A tyrosine flanked by arginines stands out on the largely helical binding site of this target, an SMI1/KNR4 family protein from Gemmata.

Target sequence: MTEADWLLCNDPLTLFAYLGIIRDRKARLFGVACVRRVMACLLDERSRRAVEISERFADKRASRRILAAARREAYSAFRAADQIAAHASVVALNASARGSEAHTLTVGTAGCAVSLITHLQGDDVGLAERQAHVNLLRDVFGNPFRPVTFSPSWRTSTAVTLAAQMYESRDFGAMPILADALQDAGCDSADVLDHCRGPGPHVRGCWVVDLVLGKE

Starting minibinder, 66 residues: MTMKEVIRKFIKKKDDIAEHKFLMYLLEKSYKKKIDLTFDDYEKIMKKYLKIYKEVFKELKEEAKQ

Backbone model:
């Protein structure tokens, strides 16, 4: 696979196969981001809670025991659902998978979300959802053909405060302002600055935000 | 049809949604046979699913080289 192939690819499975080994936190945050796009379809609170707990687990804000309990409740929601609601419940089960299940967290979760949207809204909307997942993948994992050396000198209090506020609120509207702060700190990486100033999306797990916050 | 044959069928059609298809197949089958599929059963089945998925995906990748 060349960089050109990578940039033109619209298949999450091919992109994940090229990425190889994926850390649990990044895999989980990608899956959660896919689910947040369809959260309105998750009508059972136990399903929504499992997704929220899974996101907290990614940042070590929930224990394995708390995640296991939330997953057990999400399974009860799956068993109680009619066949239509079961499509939504499966999305939550995959997004809250146990640690070291990167395939289920990424390919499994994204595929379940596409299947849900295809079932509810048709093939055209399902195809658009696949592209949205590719865009999320690029925000979280970046471009493996263009590695970035992030200088500690770019981690000013202004850059860290902006990144932390966006991370906590999940409102990444200030990404262009983060680019300005990084540039003022001496960042001359076009890849970093263009990513921040680009069309997005940006989510918890964004590769630039993670570099600023020192997250893996 | 064995679990491996079912998984192979779903991967050959569209492997990015094979896990979703397998879960819906499992649910539908449990309804038809009135089997109480417990959380512990689900956990065991999904562990087995992942092992077989990796095996089948590797086999299909090798077949495509020929």
């Amino acid at each position: 696979m060349t960089e050109a192939d990578w940039l033109l690819c619209n298949d999450p499975l091919t992109l994940f196969a090229y990425l190889g080994i994926i850390r649990d936190r990044k895999a989980r945050l990608f899956g959660v981001a896919c689910v947040r796009r369809v959260m309105a379809c998750l009508l059972d609170e136990r399903s929504r809670r499992a997704v929220e707990i899974s996101e907290r687990f990614a940042d070590k804000r929930a224990s394995r025991r708390i995640l296991a309990a939330a997953r057990r409740e999400a399974y009860s929601a799956f068993r109680a659902a009619d066949q239509i609601a079961a499509h939504a419940s499966v999305v939550a089960l995959n997004a809250s998978a146990r640690g070291s299940e990167a395939h289920t967290l990424t390919v499994g979760t994204a595929g379940c979300a596409v299947s849900l949207i295809t079932h509810l809204q048709g093939d055209d909307v399902g195809l658009a959802e696949r592209q949205a997942h590719v865009n999320l993948l690029r925000d979280v994992f970046g471009n493996p053909f263009r590695p970035v050396t992030f200088s500690p000198s770019w981690r000013t209090s202004t850059a860290v405060t902006l990144a932390a506020q966006m991370y906590e609120s999940r409102d990444f509207g200030a990404m262009p302002i983060l680019a300005d702060a990084l540039q003022d700190a001496g960042c001359d990486s076009a890849d970093v600055l263009d990513h921040c100033r680009g069309p997005g999306p940006h989510v918890r797990g964004c590769w630039v935000v993670d570099l600023v916050l020192g997250k893996e | 049809m064995t679990m491996k044959e079912v998984i192979r069928k779903f991967i050959k059609k569209k492997d990015d949604i094979a896990e979703h298809k397998f879960l819906m197949y499992l649910l539908e089958k449990s309804y038809k046979k009135k089997i109480d599929l417990t959380f512990d059963d689900y956990e065991k089945i999904m562990k087995k699913y992942l092992k077989i998925y990796k095996e089948v995906f590797k086999e299909l990748k090798e077949e495509a080289k020929q």

That tyrosine, target Y75, meets the binder's third helix and the loop before it, while the binder's second helix lies along target H87, V90 and S115. Each candidate mutates the parent, meaning the best design so far. All structures and outcomes here are computed predictions, untested by experiment.

## Candidate 1: K14D, D16Y

With K14D and D16Y, the binder is predicted to bind far more tightly. In the second helix, D16 pairs with target R130 but sits near the like-charged target D11. Y16 instead packs against target P12, V107, A110, G111, V114 and R130 and hydrogen bonds to H133. Loop position 14, previously without a steady partner, takes over the salt bridge. Better packing and less repulsion probably help, though the mutations' shares are unknown. Both carry forward.

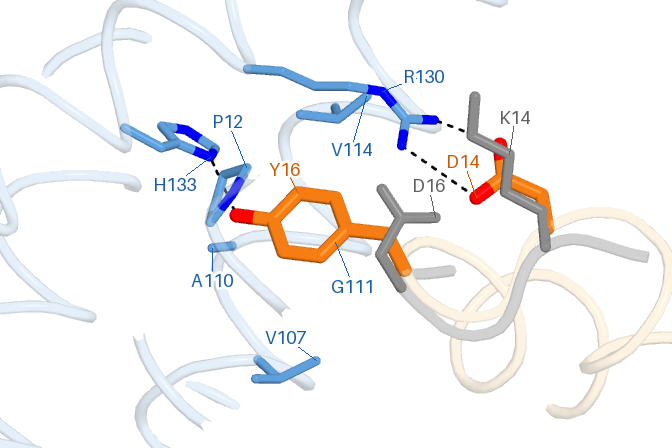
D16Y and K14D near target P12, V114, R130 and H133, with old side chains gray, new ones orange and target residues blue. These views use one predicted model apiece and draw its polar contacts as dashes; some don't hold up in repeat predictions, and the text doesn't count them.

## Candidate 2: H20I, T38Y

H20I with T38Y makes predicted binding far weaker. The parent's H20 nestles among target H87, V90, C112 and S115, hydrogen bonding to S115 and the H87 backbone, while its loop residue T38 only grazes target Y75. Isoleucine cannot supply those bonds, a possible cause, but the candidate has no reliable placement to inspect.

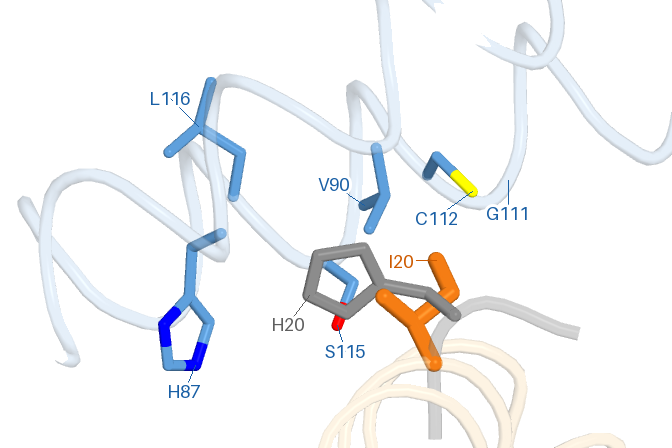
H20I overlaid on the parent's pose, beside target H87, V90, C112 and S115.

## Candidate 3: D40Q

D40Q underperforms in silico by a wide margin. In the binder's third helix, D40 forms a salt bridge with target R72. Glutamine is polar but neutral, and with it the binding mode becomes uncertain, which suggests that the charge matters here.

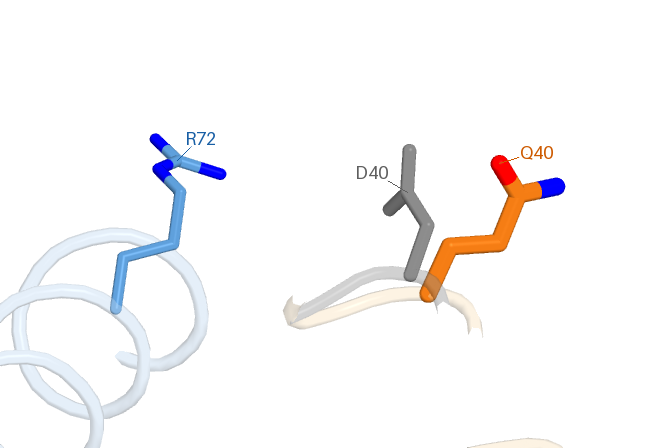
D40Q beside target R72.

## Candidate 4: E19D, E43L

Combining E19D and E43L is expected to reduce affinity sharply. Binder E19 hydrogen bonds to target N94, and binder E43 forms salt bridges with target R71 and R98. Aspartate has less reach and leucine has no charge, so either could be responsible. No dependable complex emerges, and the parent stays.

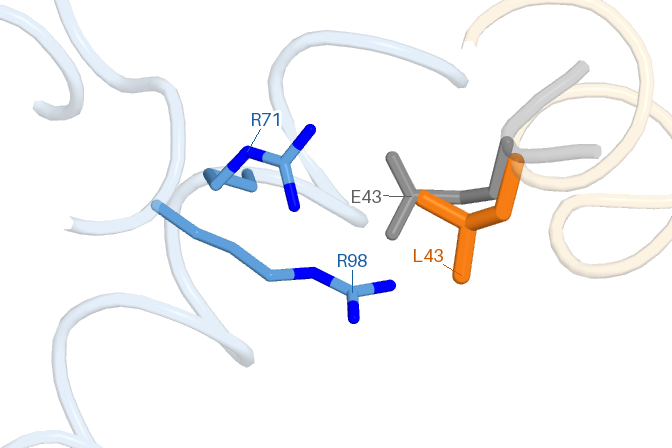
E43L superimposed on the parent's pose, near target R71 and R98.

## Candidate 5: K61T

K61T leaves predicted binding about the same. Neither lysine nor threonine keeps a steady hold on the target from this spot late in the third helix. The mutation is not kept.

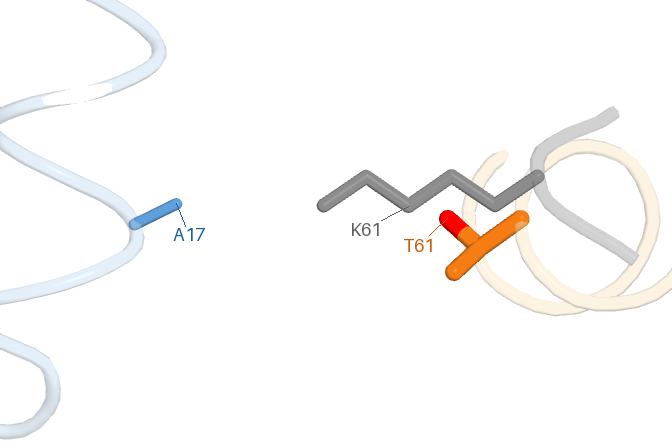
K61T, shown with target A17.

## Candidate 6: D14A, Y16A

The D14A, Y16A candidate is predicted to bind far more weakly. Alanines remove both the carboxylate that pairs with target R130 and the ring covering the patch around target G111. The binder can no longer be placed with confidence, consistent with these residues jointly anchoring it.

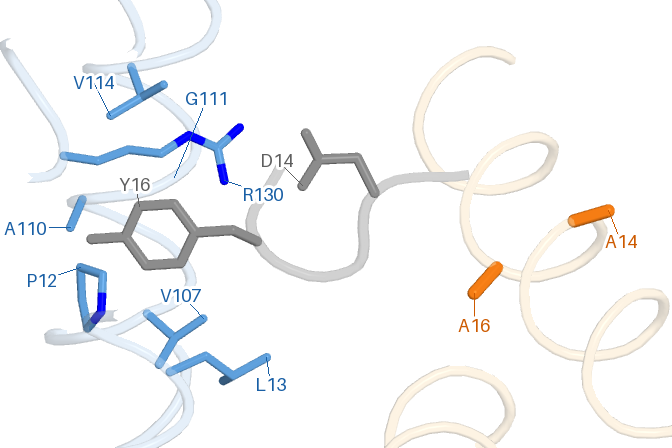
Y16A and D14A laid onto the parent's pose, with target P12, G111, V114 and R130.

## Candidate 7: E19T, H20V

Predicted binding is weaker with E19T and H20V, neighbors in the second helix. T19 only brushes target N94 and G108, losing glutamate's hydrogen bond to N94. V20 retains the packing against target H87, V90, C112 and S115 but lacks histidine's hydrogen bonds. These losses plausibly outweigh a new contact between binder L50 and target E101.

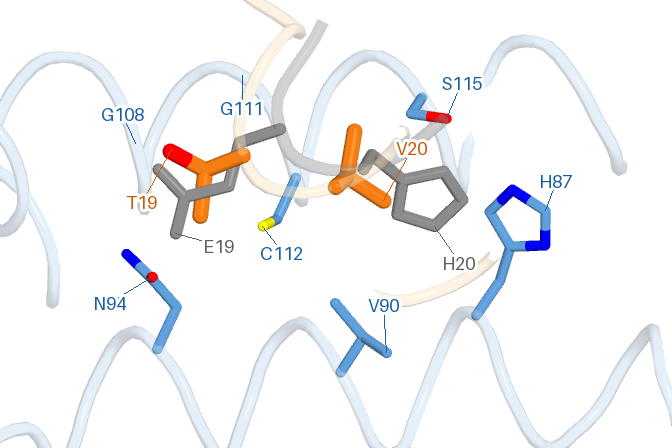
H20V and E19T facing target H87, V90, N94 and S115.

## Candidate 8: Y31R

Y31R outperforms the parent in silico. Y31, late in the second helix, has no lasting target contact, whereas arginine hydrogen bonds to the backbone of target R79 and A81. Its long side chain seems suited to reaching carbonyls at the end of a target helix. Binder L27 and I35 also gain contacts with target R79, and binder Y16 with target L13. This becomes the parent.

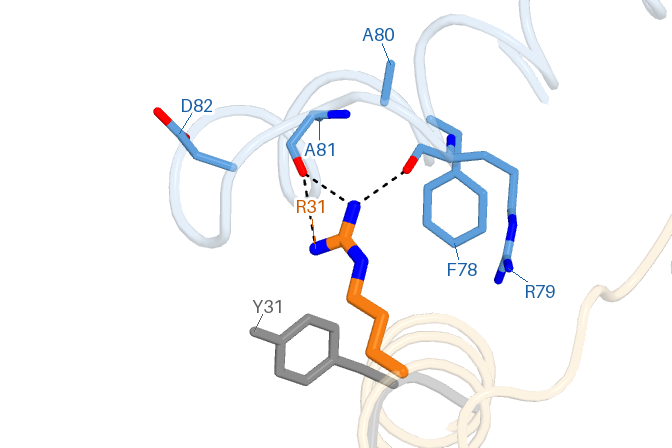
Y31R alongside target F78 through D82.

## Candidate 9: H20V, I35Q

H20V plus I35Q is expected to reduce affinity greatly. Valine again removes histidine's hydrogen bonding groups. Binder loop residue I35 bonds to target R79 through its backbone, which glutamine could in principle also do. Without a trustworthy pose, the contacts cannot apportion the loss.

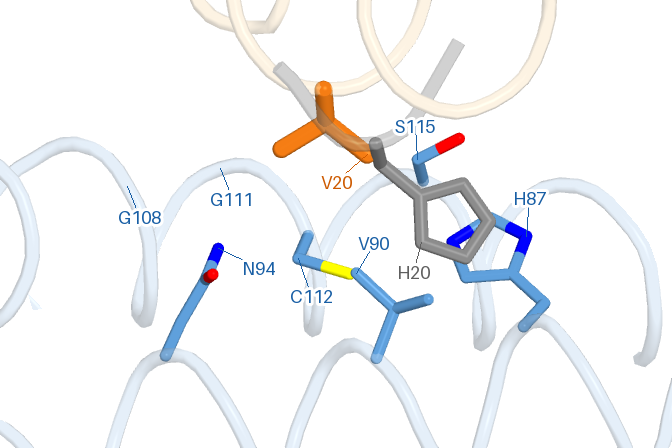
H20V among target H87, V90, C112 and S115.

## Candidate 10: Y16Q, K21L

Y16Q with K21L underperforms in silico. Q16 touches and hydrogen bonds to target R130 but gives up tyrosine's broad packing and its bond to target H133. L21 loses lysine's faint contact with target S115, and binder I17, E19 and H20 rearrange their contacts. The missing ring is the likeliest cause, though it is not tested alone.

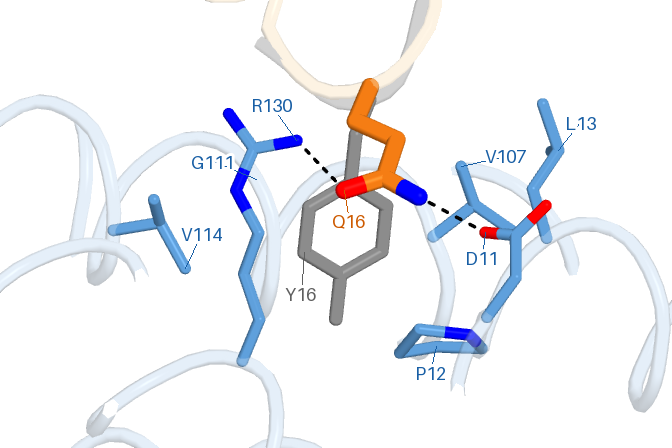
Y16Q near target P12, V107, V114 and R130.

## Candidate 11: D15E, E28R

D15E and E28R together perform on a par with the parent in silico. Either acid at binder position 15 rests against target L13, and neither residue at position 28, further along the second helix, engages the target steadily. Neither mutation carries forward.

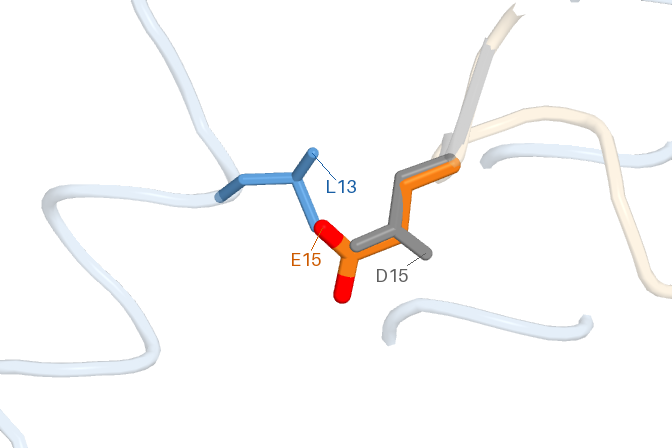
D15E next to target L13.

## Candidate 12: I17Q

Predicted affinity is essentially unchanged by I17Q. Glutamine preserves isoleucine's packing against target V114 and S115 and adds a hydrogen bond to S115, while binder H20 gains one to target H87. The cost of stripping water from an amide may cancel the benefit. The parent keeps I17.

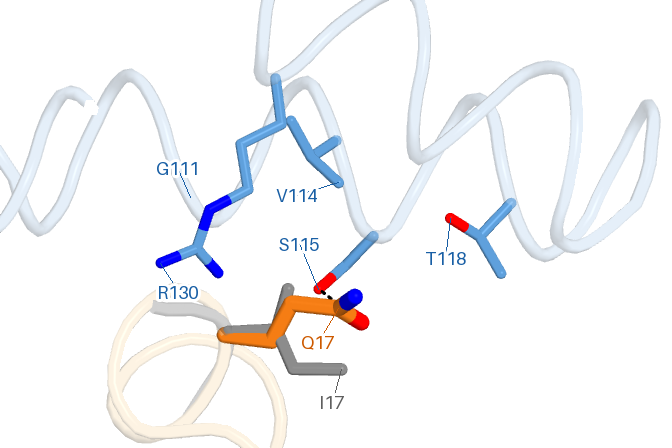
I17Q against target V114 and S115.

## Candidate 13: E19F

The E19F candidate is predicted to bind more weakly. Phenylalanine lies against target N94 and G108 but cannot reproduce glutamate's hydrogen bond to N94. This lone mutation suggests that the target's amide prefers a polar partner to a hydrophobic ring.

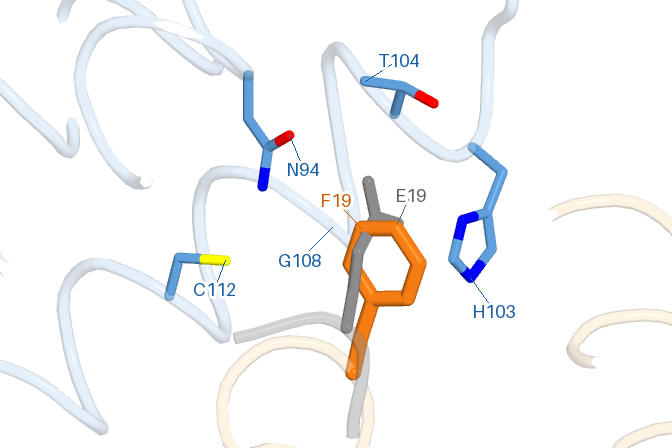
E19F near target N94 and G108.

## Candidate 14: E19Y, M24Y

E19Y and M24Y together weaken predicted binding. Y19 packs against target N94, T104 and G108, with its hydrogen bond going to T104 rather than N94. Y24 adds hydrogen bonds to target Q83 and H87 but loses methionine's contact with A86. Binder H20, meanwhile, loses its contact with target V90 and its bond to the H87 backbone, so the bulky rings may unsettle the second helix.

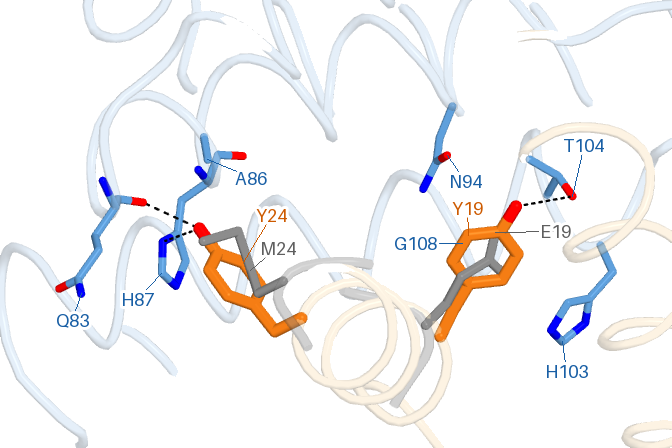
E19Y and M24Y with target Q83, H87, N94 and T104.

## Candidate 15: L23A, F39Y

L23A with F39Y is expected to enhance affinity. A23 still touches target V90, as leucine does. In the third helix, Y39 keeps phenylalanine's packing against target R71, R72 and Y75 and adds a hydrogen bond to R71. Target R79 trades its bonds with binder S30 and I35 for a salt bridge to D36 and a backbone bond to L37, and binder E28 reaches target Q83. The hydroxyl, the smaller alanine or both may account for the gain. Both are kept.

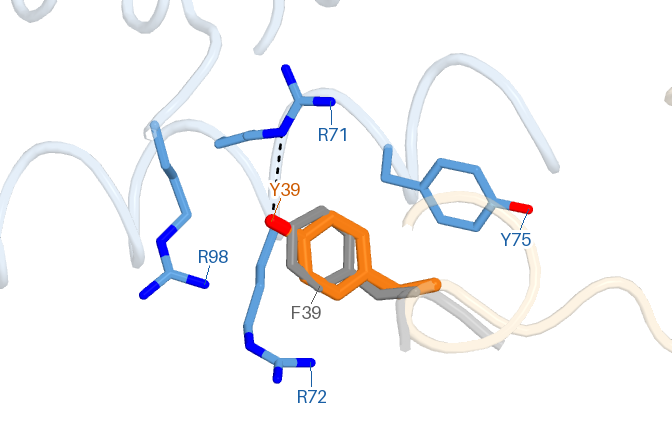
F39Y beside target R71, R72 and Y75.

## What the target favors

Candidate 15 is the best design overall. It carries K14D, D16Y, L23A, Y31R and F39Y, has a confidently modelled interface, and is predicted to bind far more tightly than the start.

Final sequence: MTMKEVIRKFIKKDDYIAEHKFAMYLLEKSRKKKIDLTYDDYEKIMKKYLKIYKEVFKELKEEAKQ

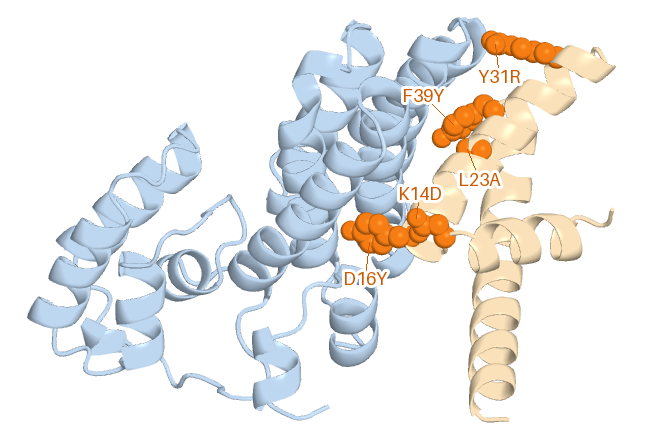
The final complex, with the target pale blue, the binder pale orange and side chains that differ from the start as orange spheres.

Along the binder's second helix, the predictions favor tyrosine at position 16, covering the patch around target G111, together with an acid at loop position 14 for target R130. They favor glutamate at 19 for target N94, histidine at 20 between target H87 and S115, and arginine at 31 to reach the target backbone. Nonpolar binder residues A23, M24 and L27 supply the packing in between.

In the third helix, the favored design sets aromatic residues at 39 and 42 against target Y75, and acids at 40 and 43 against target R72 and R71. The case for charge is clearest at 40, which is mutated alone.

Binder positions 15, 17, 28 and 61 tolerate the substitutions tried. The predictions argue against neutralizing the acids that face target arginines, shrinking Y16, putting branched hydrophobic residues at 20, or placing aromatic rings at 19, even when those rings add contacts.